# Minibinder substitutions against a DUF6950 protein

The target was a DUF6950 domain-containing protein from Alphaproteobacteria.

Target sequence: MTRLPDWPERLAALITAAERRPFDAARWNCGRFAMATVVACTGERPSWQHCPTLAEMADTAGYPRVPVPFAGAGDVVLAANPDRLGVVLDAGRAAFVGASGLVRLPITACAIAWRVG

Starting binder: MRKLTEAEFFAAIKAIERALEEGLISEEEFDDLTTLVAVYLEKSQGVPPSTPIQAREFLRRKEEHPEKFRKMHERAYEEGWIPFSPEEAAQ

Structure prediction before any mutation:
């Protein structure tokens, strides 16, 4: 699976659309946000399988783990306490679904990263 | 060029974040310094940019305002926030 030629623009559009979209356990949660990001970047849904943890689930799609410092825009990350999937925006921050829209955390809050594409 | 380690990357991002929290740098400087560290890391490891729009925009702004970016980088190096000099980054 590779990224689309226009993936940076597609990712930016998704982030703009999601900016004020609030958390909803059934319709808009960290898993759905991460999935939407992968679709924006690659045009395909990740083949995540249900697993007891988000890390195990993210591992099932065959995207390799990468050291967090090498994760780039559009790569998927996990922040702990609580476990949340999010998306790298830039060198310093990642985005996560919050109660009133996206929240940004420093990349140093992320424990695991997966290379998308 | 000397390879930047994962530990050095995290230490630099943490120091830059602390500088922002203390009011020593602006949000714009936070974005520029963290991008500078990521660009250096990628270059030192021989890998393509993983944030290509941000990296291109950073480099464009640096070329347009070289003295501003040099001074910002020199300050960050002198303060010990980042572990590589402007000269090392220019290799």
């Amino acid at each position: 699976m590779t990224r689309l030629p226009d993936w940076p623009e597609r990712l930016a559009a998704l982030i703009t659309a999601a900016e004020r979209r609030p958390f909803d356990a059934a319709r808009w949660n960290c898993g759905r946000f991460a999935m939407a990001t992968v679709v924006a970047c690659t045009g395909e849904r990740p083949s995540w399988q249900h697993c007891p943890t988000l890390a195990e689930m993210a591992d099932t799609a065959g995207y390799p783990r990468v050291p967090v410092p090498f994760a780039g825009a559009g790569d998927v990350v996990l922040a702990a306490n609580p476990d949340r999937l999010g998306v790298v925006l830039d060198a310093g921050r990642a985005a996560f679904v919050g109660a009133s829209g996206l929240v940004r955390l420093p990349i140093t809050a992320c424990a695991i990263a997966w290379r998308v594409g | 060029m000397r390879k930047l380690t994962e530990a050095e990357f995290f230490a630099a991002i943490k120091a830059i974040e602390r500088a922002l929290e203390e009011g020593l740098i602006s949000e714009e400087e936070f974005d520029d310094l963290t991008t500078l560290v990521a660009v250096y890391l990628e270059k030192s490891q021989g890998v393509p940019p993983s944030t290509p729009i941000q990296a291109r925009e950073f480099l464009r702004r640096k070329e347009e305002h070289p003295e501003k970016f040099r001074k910002m980088h020199e300050r960050a190096y002198e303060e010990g926030w980042i572990p590589f000099s402007p000269e090392e980054a220019a290799q």

Nothing was measured experimentally; all structures and effects on binding were predicted by a model.

## Round 1: p.Phe30Trp

In binder helix 2, p.Phe30Trp was predicted to diminish binding sharply. Phe30 had rested against target Arg93, whereas the variant could not be placed reliably. The larger indole may not have fitted there.

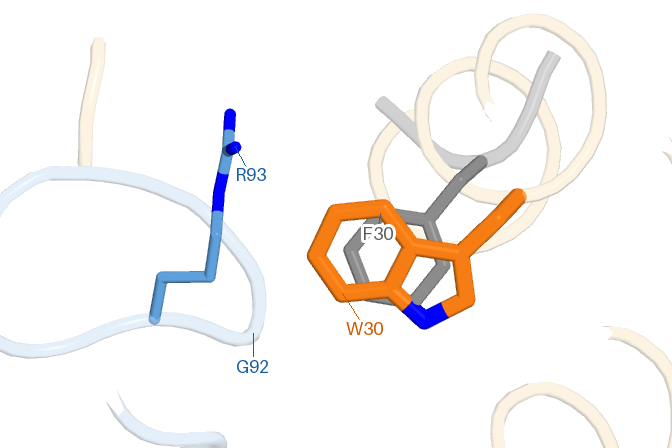
p.Phe30Trp beside target Gly92 and Arg93, with the old side chain gray, the new one orange and target residues blue. The close-ups each come from a single predicted structure, whose polar contacts are dashed; the text counts only contacts that most of the models share.

## Round 2: p.Thr34His

The modelled interaction got weaker with p.Thr34His, also in helix 2. Thr34 had lain against target Ala91 and Gly92, and histidine left the binding mode uncertain. Such a close approach to the target's loop probably left little room for a ring.

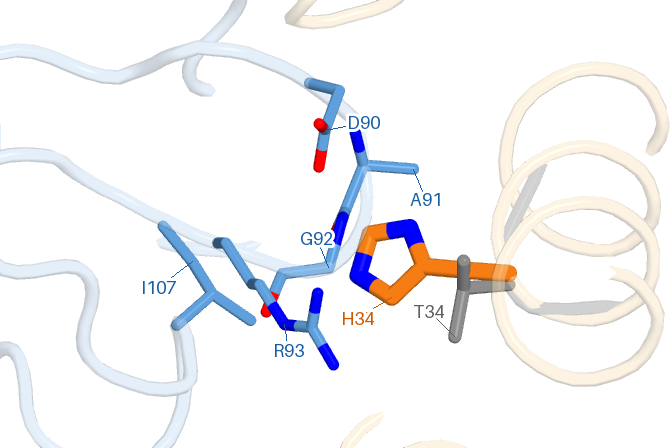
p.Thr34His overlaid on the earlier design's pose, near target Ala91 and Gly92.

## Round 3: p.Gln54Glu

The helix 3 substitution p.Gln54Glu was computed to be neutral and was not kept. Gln54 had leaned on target Asp90; glutamate only grazed Leu89 and Asp90, and binder Thr51 lost its Asp90 contact. These contacts apparently contributed little.

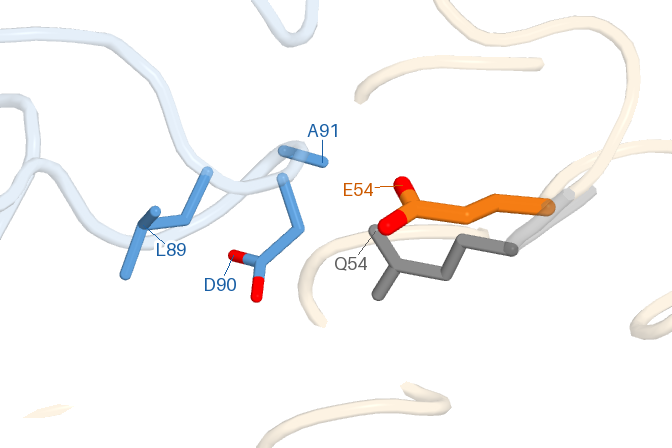
p.Gln54Glu with target Leu89, Asp90 and Ala91.

## Round 4: p.Glu6Asp

In helix 1, p.Glu6Asp was computed to be highly unfavorable. Glu6 had contacted target Pro69, but no dependable complex emerged with aspartate. Since the charge was unchanged, the cost may have come from shorter reach or aspartate's poorer fit to a helix.

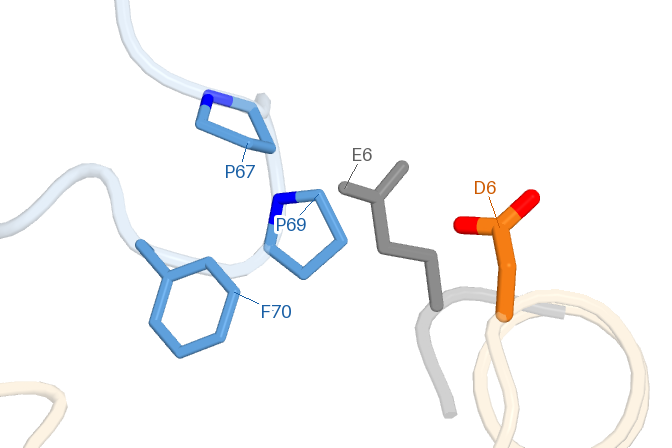
p.Glu6Asp superimposed on the earlier design's pose, near target Pro67, Pro69 and Phe70.

## Round 5: p.Ser50Asp

The loop substitution p.Ser50Asp was predicted to diminish binding. Ser50 had shared a backbone-to-backbone hydrogen bond with target Ala73, while the variant's placement was unresolved. That bond required no particular side chain, so the contacts did not explain the result.

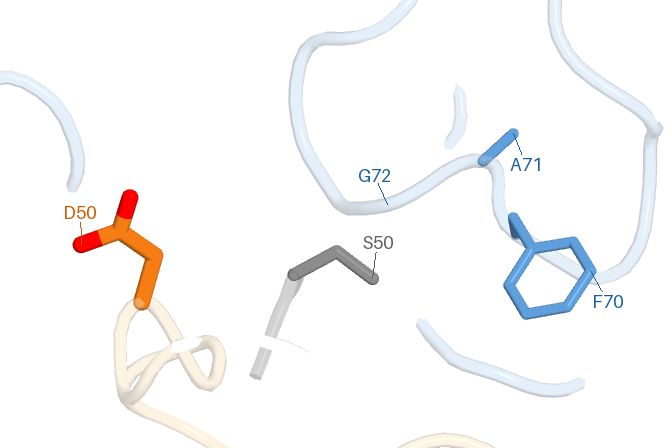
p.Ser50Asp overlaid on the earlier design's pose, beside target Phe70, Ala71 and Gly72.

## Round 6: p.Phe10Trp

With p.Phe10Trp in helix 1, the modelled interaction got weaker, and the starting design remained the current lead. Phe10 had nestled against target Val68, Pro69 and Thr108. Tryptophan gave no trustworthy arrangement, perhaps because it was too bulky for this largely nonpolar patch.

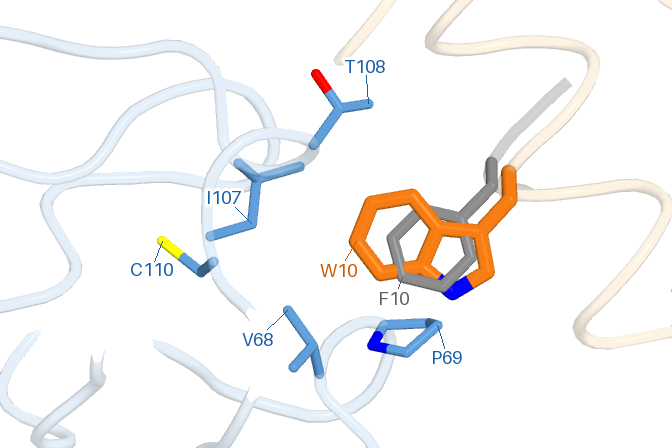
p.Phe10Trp among target Val68, Pro69, Ile107 and Thr108.

## Round 7: p.Ala38Lys

In helix 2, p.Ala38Lys was predicted to boost binding greatly, and the variant became the current lead. Ala38 had scarcely reached target Ala91. Lysine lay against that residue and hydrogen-bonded to the backbone of target Pro69 and Ala71. Its long chain likely helped by delivering an ammonium donor to carbonyl oxygens that alanine could not engage.

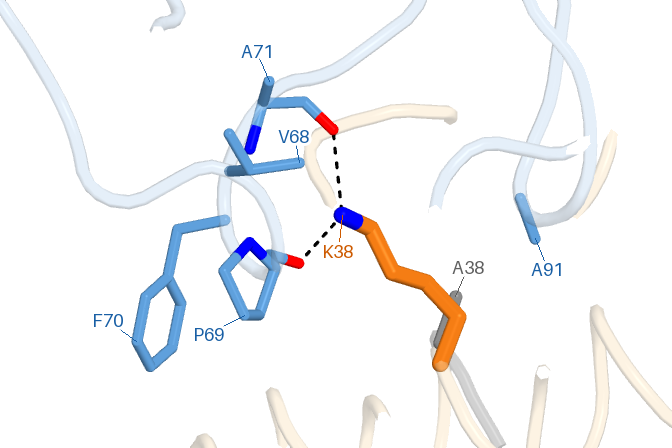
p.Ala38Lys with target Pro69, Ala71 and Ala91.

## Round 8: p.Val47Leu

Predicted binding was essentially unchanged by the loop substitution p.Val47Leu, so valine stayed. Both side chains met target Phe70, suggesting that either branched hydrocarbon suited its ring.

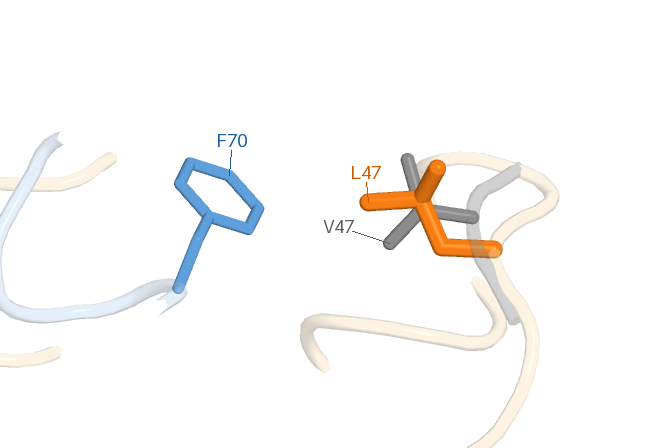
p.Val47Leu next to target Phe70.

## Round 9: p.Lys38Tyr

The modelled interaction became much weaker with p.Lys38Tyr. Lys38 had bonded to the backbone of target Pro69 and Ala71, whereas the tyrosine variant found no convincing position. A rigid phenol presumably could not reproduce the reach and hydrogen bonding of a flexible amine, and lysine was retained.

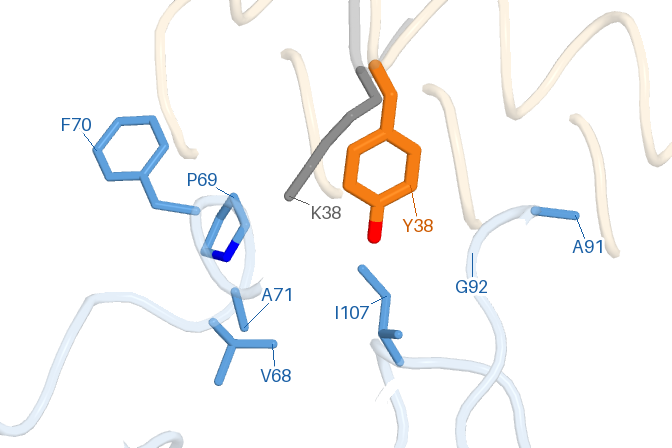
p.Lys38Tyr among target Pro69, Ala71, Ala91 and their neighbors.

## Round 10: p.Leu41Trp

The helix 2 substitution p.Leu41Trp was computed to be strongly unfavorable. Tryptophan kept leucine's contacts with target Pro69 and Phe70 and added a hydrogen bond to the Pro69 backbone, while binder Asp31 gained a salt bridge to target Arg93. However, binder Glu6 lost target Pro67, and binder Phe9 and Ile13 lost target Ile107. The bulky ring may have levered helix 1 away, outweighing the new bonds.

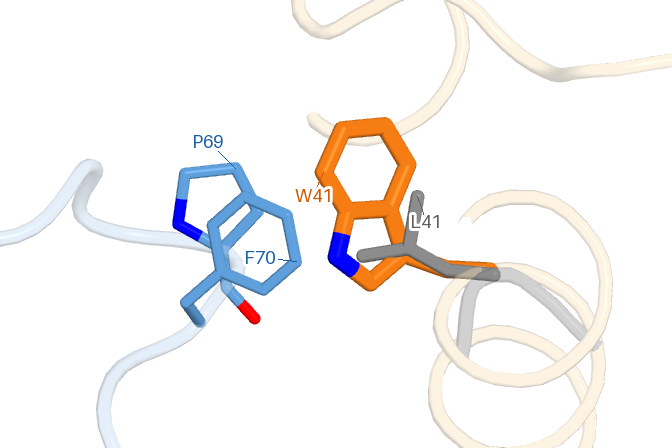
p.Leu41Trp against target Pro69 and Phe70.

## Round 11: p.Leu41Tyr

At the same site, p.Leu41Tyr was predicted to diminish binding severely, so leucine stayed. Tyrosine still touched target Pro69 and Phe70, but binder Glu6 and Phe9 parted from target Pro67 and Ile107, respectively. Both aromatic replacements thus seemed to disturb the seating of helix 1.

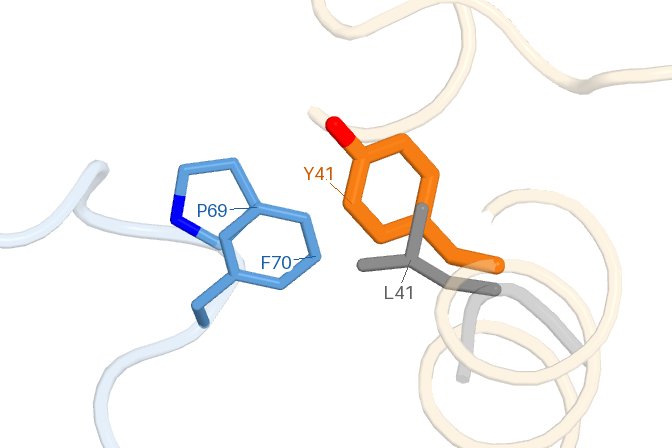
p.Leu41Tyr against target Pro69 and Phe70.

## Round 12: p.Ser50Phe

In the binder loop, p.Ser50Phe was computed to be unfavorable. Ser50 of the current lead only skimmed target residues Phe70 through Ala73, while phenylalanine settled against Phe70 and Arg115. The added contact did not explain the loss, although the aspartate and phenylalanine results together suggested a preference for a small, uncharged residue.

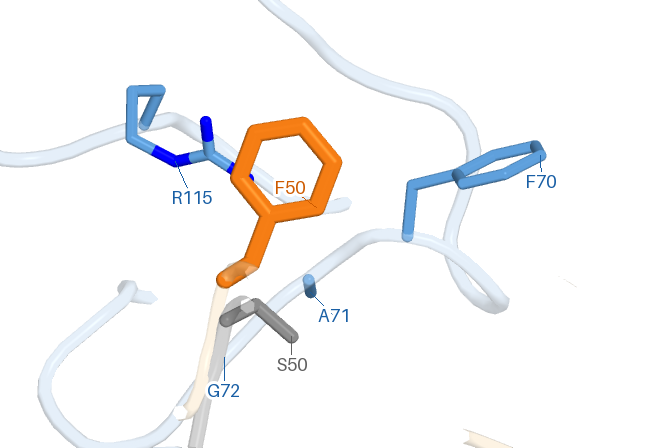
p.Ser50Phe with target Phe70, Ala71, Gly72 and Arg115.

## Round 13: p.Glu27Asp

The modelled interaction held steady with p.Glu27Asp in helix 2, and glutamate was kept. Either acid formed a salt bridge with target Arg93, so charge appeared to matter more than length.

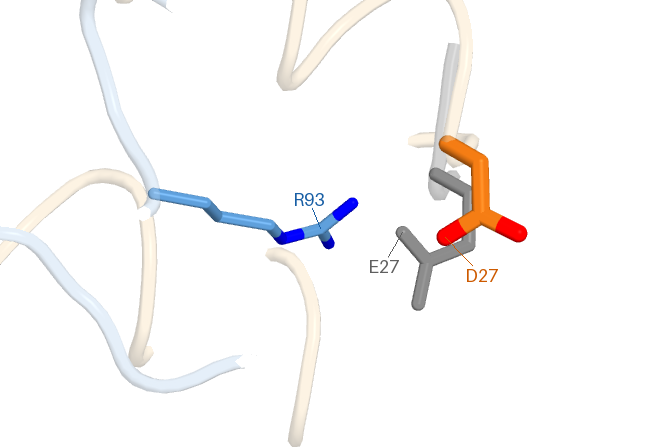
p.Glu27Asp beside target Arg93.

## Round 14: p.Ile13Met

The modelled interaction got stronger with p.Ile13Met in helix 1, and the substitution joined the current lead. Ile13 had pressed against target Ile107 and Thr108. Methionine touched these only lightly but also brushed target Ala91 and Gly92. Its flexible, unbranched chain may have fitted better between the two segments, though such faint contacts left the cause unclear.

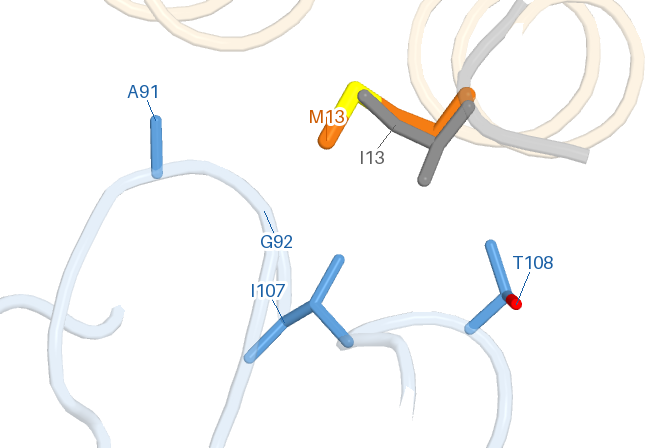
p.Ile13Met with target Ala91, Gly92, Ile107 and Thr108.

## Round 15: p.Phe30Asp

In helix 2, p.Phe30Asp was predicted to diminish binding and was dropped. Phe30 had covered target Gly92 and Arg93. Aspartate formed a salt bridge with Arg93, but binder Glu27 lost its own, and binder Thr34 lost target Ala91. Exchanging one bridge for another probably could not repay the lost packing, even though binder Asp31 no longer sat near the like charge of target Asp90.

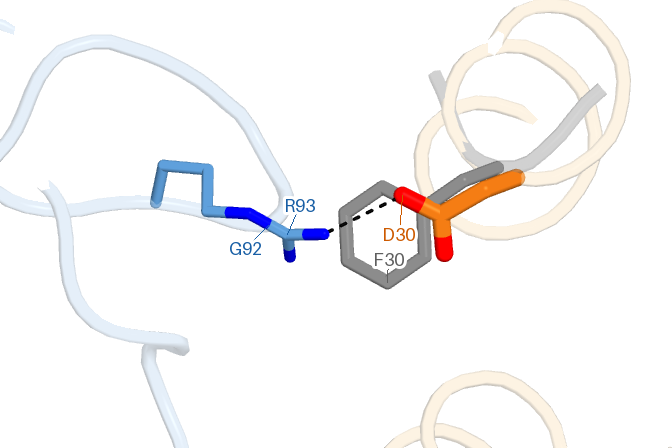
p.Phe30Asp beside target Gly92 and Arg93.

## Round 16: p.Thr51Asp

The loop substitution p.Thr51Asp was computed to be favorable and was carried forward. Thr51 had contacted target Gly72, Ala73 and Asp90, whereas aspartate merely grazed Ala73. Meanwhile, binder Gln54 gained a hydrogen bond to the backbone of target Leu89. The benefit may therefore have been indirect, through a repositioning of the start of helix 3.

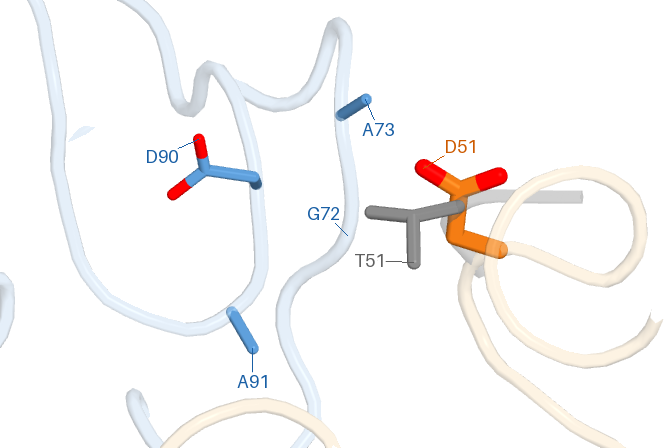
p.Thr51Asp with target Gly72, Ala73, Asp90 and Ala91.

## Final design and target preferences

The best design combined p.Ala38Lys, p.Ile13Met and p.Thr51Asp, and its modelled interaction was much stronger than that of the starting binder.

Final binder: MRKLTEAEFFAAMKAIERALEEGLISEEEFDDLTTLVKVYLEKSQGVPPSDPIQAREFLRRKEEHPEKFRKMHERAYEEGWIPFSPEEAAQ

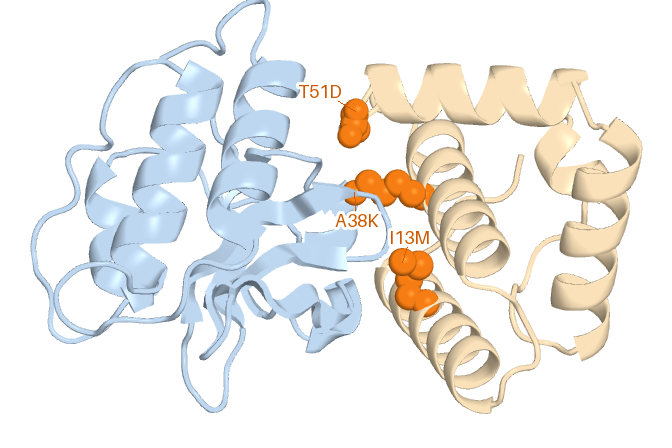
The whole final complex, with the target pale blue, the binder pale orange and side chains that differ from the start as orange spheres.

The predictions favored a long, flexible hydrogen-bond donor at binder position 38, where lysine reached the backbone of target Pro69 and Ala71. Around the nonpolar target stretch from Pro67 to Phe70, they favored binder Glu6, Phe10 and Leu41, with valine or leucine at 47. Against target Ala91, Gly92 and Arg93, the preferred binder residues were a compact Thr34, an aromatic Phe30 and either acid at 27. Flexible Met13 and Asp51 in the binder were also favored despite little direct contact.

The predictions argued against enlarging binder positions 10, 30, 34 or 41 with bulkier rings, shortening Glu6, placing tyrosine at 38, making position 30 acidic, or replacing Ser50 with aspartate or phenylalanine. A new hydrogen bond or salt bridge did not guarantee stronger predicted binding, particularly when packing elsewhere in the interface was lost.